The target, an ANTAR domain protein from Actinomycetes: MTTSREQRPLPDGTRDAAVARLEQENAQLRYAVGSHAVVDQAIGVLVAVHRIPPRAGFEVLREVSQHTNIKLHTIAEMTIGWALGQSLPETVGHALGRAVQRCSWRDDAPGRRG

The starting binder, a nanobody: EVQLVESGGGVVQPGRSLRLSCAASGFPFSLYSMHWVRQAPGKGLEWIGNIDYKGFTDYNPSLKSLVTISRDDSTNTLYLQMNSLRAEDTAIYYCARARPGIGGYPRDLSDLDYWGKGTLVTVSS

The site was mostly helical. The binder's CDR1 loop lay against target Leu29 and His36, CDR2 covered target Phe58 and Arg62, and CDR3 reached from target Gln28 to the stretch around Lys71. Numbering is sequential along each chain rather than by an antibody scheme, and all mutations were in the binder. Structures and binding changes alike came from computer prediction, not measurement.

## Trial 1: Gly55 to Asp

Gly55, in CDR2, had no consistent contact with the target. Replacing it with Asp was predicted to stabilize the complex, and the mutation was kept. Asp55 found no partner either, but binder Thr57 gained a backbone hydrogen bond to target Arg62, suggesting an effect on loop shape.

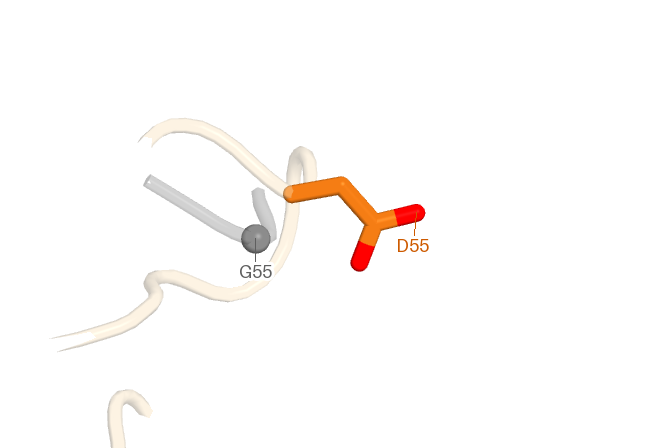
Gly55 to Asp, with the old residue gray and the new orange; target residues, blue in close-ups, are too distant to appear here. Here and below, any dashes link polar atoms that lie close in one sampled model; the text counts only contacts that most of the models share.

## Trial 2: Phe56 to Asp

Asp replaced Phe56, a CDR2 ring that rested against target Arg55, Phe58 and Arg62. The predicted loss was large. No reliable pose emerged, plausibly because a short, charged side chain could not cover the same nonpolar surface.

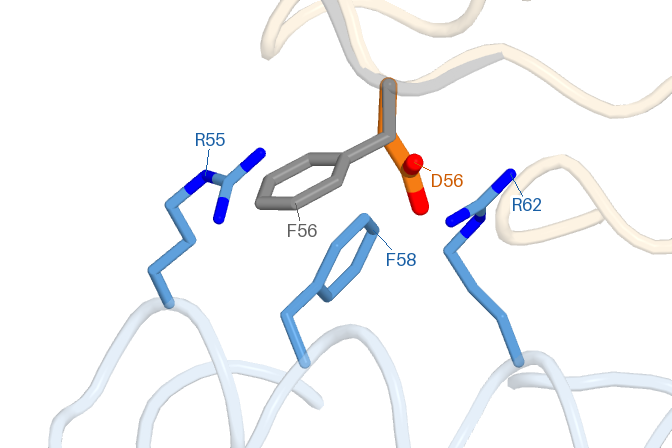
Phe56 to Asp, overlaid on the earlier pose beside target Arg55, Phe58 and Arg62.

## Trial 3: Tyr32 to Leu and Gly104 to Asn

Tyr32 in CDR1 lay against target Leu29, while Gly104 in CDR3 grazed target Gln66. Changing both was predicted to be harmful. Leu32 still met target Leu29 and Asn104 brushed target Phe58 and Leu72, but CDR3 lost contacts, including Gly101's backbone bond to target Leu72. The loop may have been displaced, though neither mutation could be singled out.

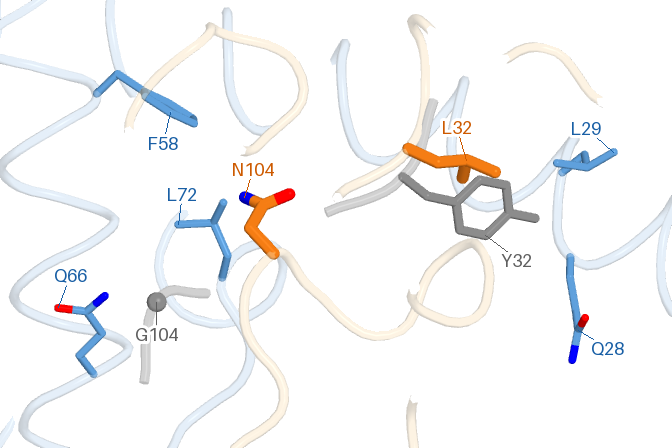
Tyr32 to Leu and Gly104 to Asn, with target Leu29, Phe58, Gln66 and Leu72.

## Trial 4: Gly26 to Arg and Thr57 to Ile

Gly26 in CDR1 skimmed target Glu25, and Thr57 in CDR2 made a backbone hydrogen bond to target Arg62. The double mutant was expected to be a stronger binder and became the best design so far. Arg26 packed against target Arg21 despite their like charges, while Ile57 only grazed target Arg62. Binder Leu31 and Tyr32 settled onto target Ala32, and Tyr32 hydrogen-bonded to the backbone of target Gln28. Closer seating of CDR1 may explain the joint effect.

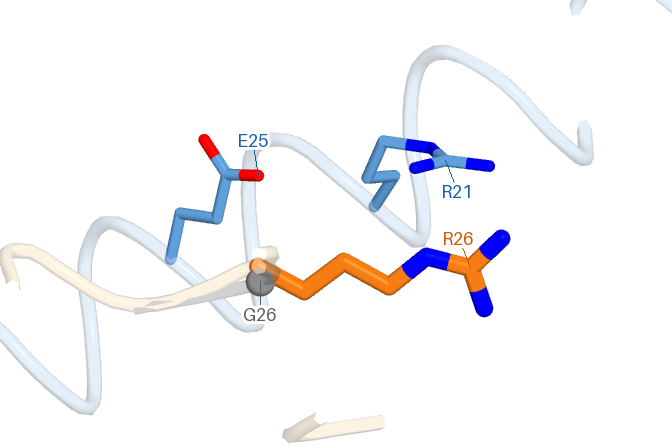
Gly26 to Arg near target Arg21 and Glu25, with the old binder overlaid on the new pose.

## Trial 5: Lys54 to Phe and Phe56 to Met

Both CDR2 residues touched target Phe58; Lys54 also formed a salt bridge with target Asp40, and Phe56 met target Arg55 and Arg62. Together, the mutations were predicted to destabilize the complex severely. The variant could not be placed confidently. Losing the ring at 56 was a plausible but unisolated cause.

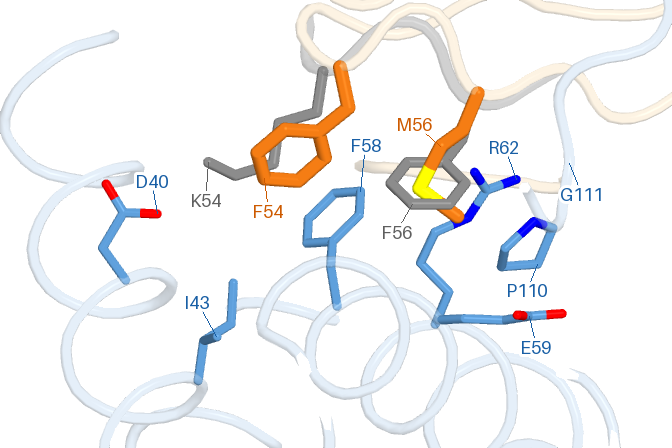
Lys54 to Phe and Phe56 to Met, overlaid on the earlier pose near target Asp40, Phe58 and Arg62.

## Trial 6: Ser33 to Asp

Ser33 in CDR1 had no regular partner on the target. Asp here brought a large predicted gain and was carried forward. It made no lasting contact itself, but binder Ile102 and Arg107 gained hydrogen bonds to the backbone of target Leu72 and Ser65, respectively, while Lys54 lost its bridge to target Asp40. The benefit was probably indirect, perhaps through the positioning of CDR3.

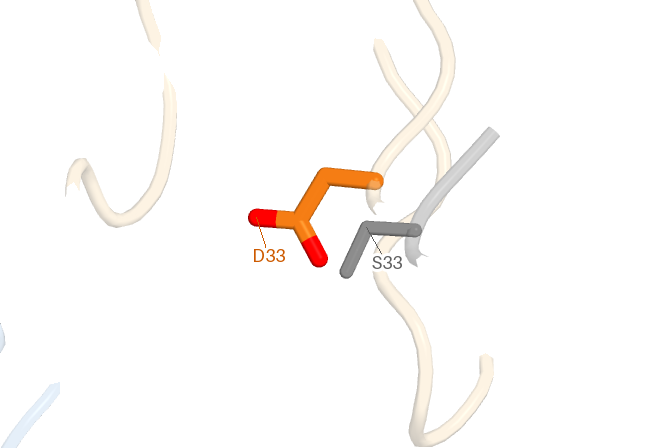
Ser33 to Asp, with no target residue near enough to draw.

## Trial 7: Arg26 to Tyr and Asp52 to Ile

Arg26 sat near target Arg21, while Asp52 in CDR2 touched target Phe58 and formed a salt bridge with target Arg62. The variant was expected to be a weaker binder than the best design so far. Tyr26 had no stable contact, and Ile52 retained only the packing. The pose shifted, moving binder Tyr53 from target His36 toward Val39, Asp40 and Ile43. The missing salt bridge may have contributed.

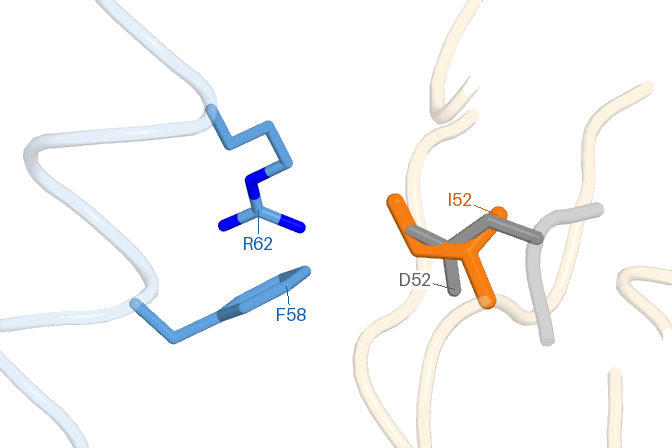
Asp52 to Ile, with target Phe58 and Arg62.

## Trial 8: Gly104 to Glu

Glu replaced Gly104, which lightly touched target Gln66. This was predicted to be very harmful. Glu104 packed against that glutamine and binder Lys54 regained its bridge to target Asp40, so the contacts did not explain the result. CDR3 may need glycine's small size or backbone freedom here.

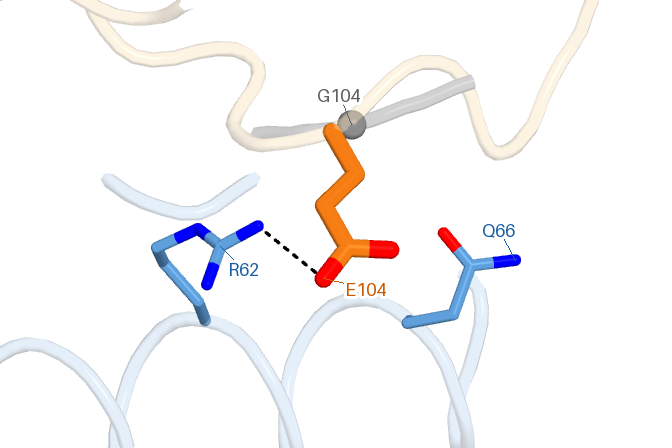
Gly104 to Glu, with target Arg62 and Gln66.

## Trial 9: Ile102 to Val

Ile102 in CDR3 leaned on target Lys71 and bonded, backbone to backbone, with target Leu72. Shortening it to Val was predicted to be harmless, but was not adopted. The packing disappeared and the hydrogen bond survived, suggesting that the backbone mattered more.

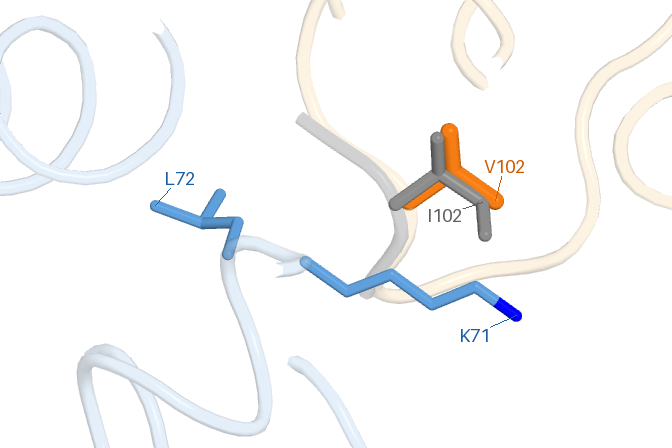
Ile102 to Val, with target Lys71 and Leu72.

## Trial 10: Arg107 to Lys

Arg107 in CDR3 hydrogen-bonded to target Ser65 and Asn69 and lay along target Asn69 and Lys71. Lys left predicted binding about the same, and Arg stayed. Only the packing on target Asn69 remained, so those hydrogen bonds appeared dispensable.

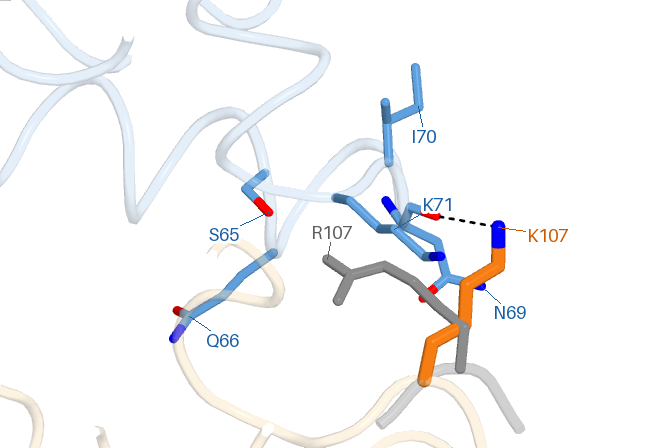
Arg107 to Lys, with target Ser65, Asn69 and Lys71.

## Trial 11: Lys54 to Arg

Lys54 now touched target Phe58 and made a backbone hydrogen bond to target Arg55. Arg gave neither a predicted gain nor a loss and was not retained. It kept the packing and exchanged the hydrogen bond for a salt bridge with target Asp40, apparently an even trade.

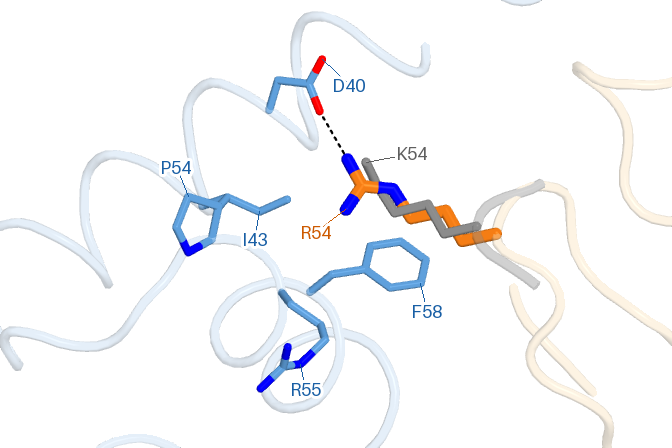
Lys54 to Arg, with target Asp40, Arg55 and Phe58.

## Trial 12: Phe56 to Met and Arg99 to His

Phe56 nestled among target Arg55, Phe58, Glu59 and Arg62, while Arg99 in CDR3 just reached target Tyr31. A large predicted loss followed their replacement. Met56 no longer met target Arg55. His99 packed against target Tyr31, but binder Pro100 lost that contact and Gly101 lost its hydrogen bond to target Ser35. Either mutation could have been responsible, although flexible Met may substitute poorly for a flat ring.

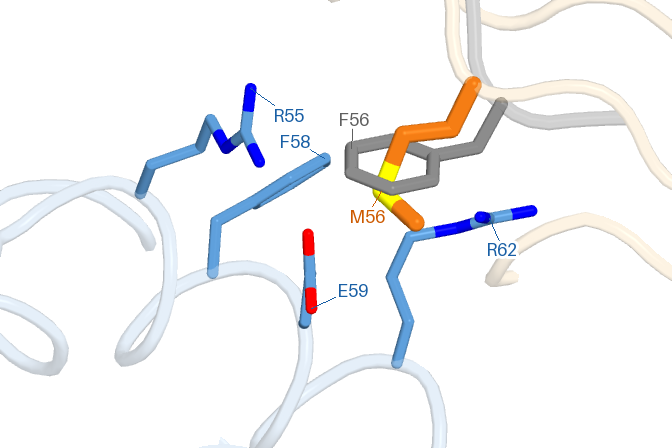
Phe56 to Met, with target Arg55, Phe58, Glu59 and Arg62.

## Trial 13: Tyr53 to Gln

Tyr53 in CDR2 rested on target His36 and Phe58. Gln was predicted to destabilize the complex greatly. There was no dependable pose to inspect, but a flexible amide probably could not reproduce the packing against those rings.

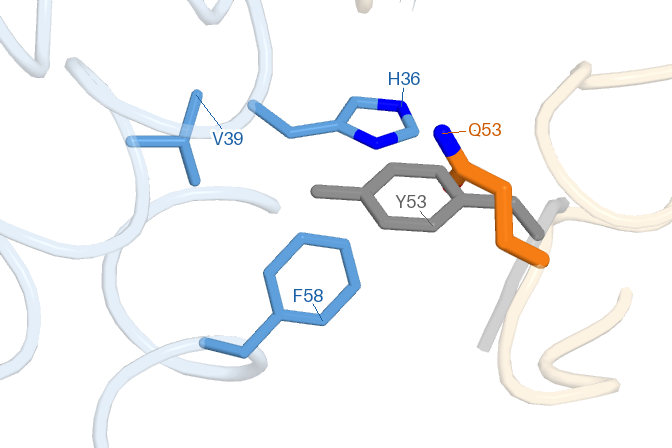
Tyr53 to Gln, overlaid on the earlier pose beside target His36, Val39 and Phe58.

## Trial 14: Tyr53 to Val

The same tyrosine, lying against target His36 and Phe58, was changed to Val. This variant was expected to be a far weaker binder. Its pose was also uncertain. Hydrophobicity alone seemed insufficient without the ring's reach and flat face.

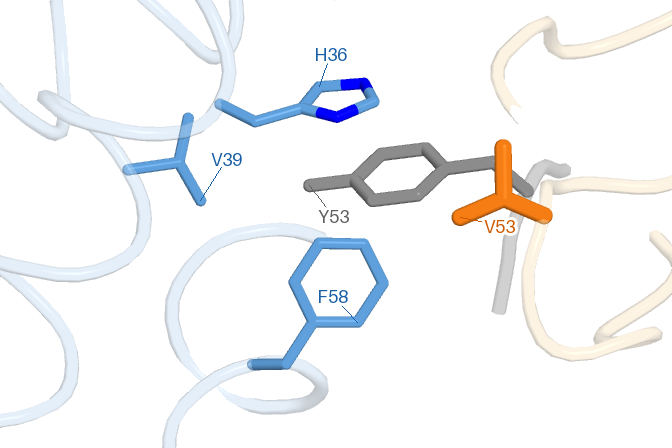
Tyr53 to Val, overlaid on the earlier pose beside target His36, Val39 and Phe58.

## Trial 15: Tyr105 to Asn and Arg107 to Gly

In CDR3, Tyr105 grazed target Gln66, and Arg107 engaged target Ser65, Asn69 and Lys71. The paired mutations were predicted to be harmful. Asn105 made only glancing contacts, Gly107 held none steadily, and binder Gly101 lost its bond to target Leu72. New contacts from binder Pro106 to target Gln66 and binder Asp108 to target Lys71 apparently did not compensate. A long side chain at 107 may help, though its removal was not tested alone.

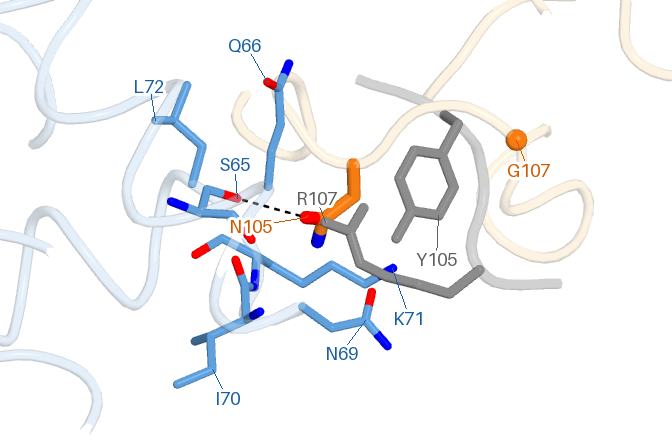
Tyr105 to Asn and Arg107 to Gly near target Ser65, Gln66, Asn69 and Lys71, with the old binder overlaid on the new pose.

## Trial 16: Lys54 to Tyr

Tyr replaced Lys54, which contacted target Arg55 and Phe58. The predicted stability of the complex hardly changed, and Lys stayed. Tyr54 preserved both contacts and hydrogen-bonded to target Asp40, while binder Arg107 slipped off target Lys71. The position seemed to accept different long side chains with polar ends.

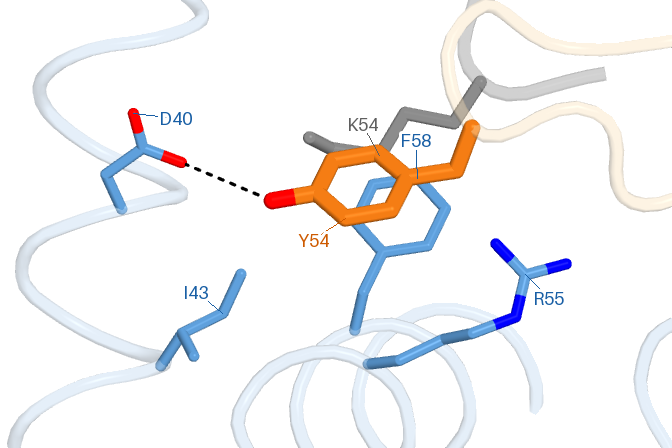
Lys54 to Tyr, with target Asp40, Arg55 and Phe58.

## Trial 17: Tyr105 to Glu

Tyr105, in faint contact with target Gln66, became Glu. The mutation was predicted to be harmless but not helpful, and was left out. Glu105 touched that glutamine just as lightly, suggesting a peripheral position.

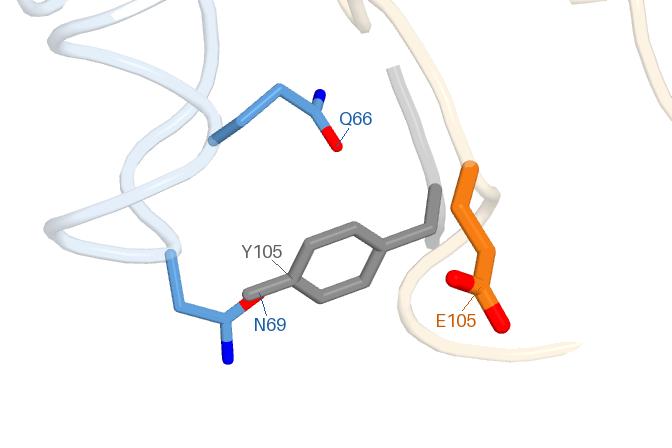
Tyr105 to Glu, with target Gln66 and Asn69.

## The best design and what the predictions favored

The best design overall: EVQLVESGGGVVQPGRSLRLSCAASRFPFSLYDMHWVRQAPGKGLEWIGNIDYKDFIDYNPSLKSLVTISRDDSTNTLYLQMNSLRAEDTAIYYCARARPGIGGYPRDLSDLDYWGKGTLVTVSS

It carried Gly26 to Arg, Ser33 to Asp, Gly55 to Asp and Thr57 to Ile, and was expected to be a far stronger binder than the start, with a confidently modelled interface.

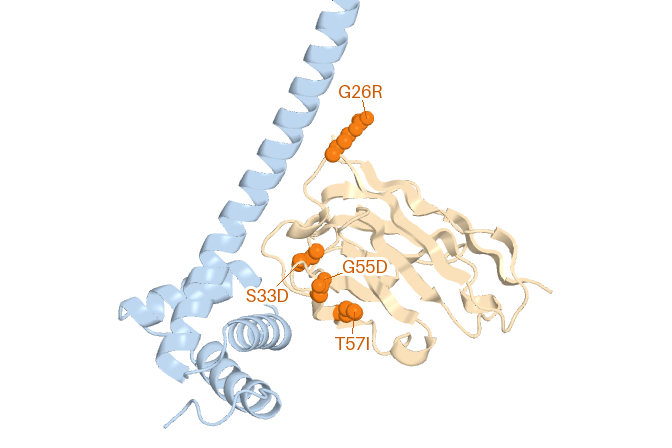
The final complex, with the target pale blue, the binder pale orange and side chains that differ from the start as orange spheres.

The predictions favored aromatic rings at binder positions 53 and 56, both against target Phe58, with acidic residues at 52 and 58 pairing with target Arg62. In CDR1, Pro28, Leu31 and Tyr32 covered the target helix from Gln28 to His36. In CDR3, Gly101 and Ile102 paired with the target backbone around Leu72. Asp was favored at binder positions 33 and 55 despite lacking steady contacts, and Arg26 and Ile57 were favored as a pair.

The binder tolerated Arg or Tyr at 54, Val at 102, Glu at 105 and Lys at 107. The predictions argued against removing the ring at 53 or 56 or putting Glu at 104 and, less certainly, against the changes at 32 and 52 and Gly at 107, which were tried only in pairs. A salt bridge to target Asp40 was no sign of better predicted binding.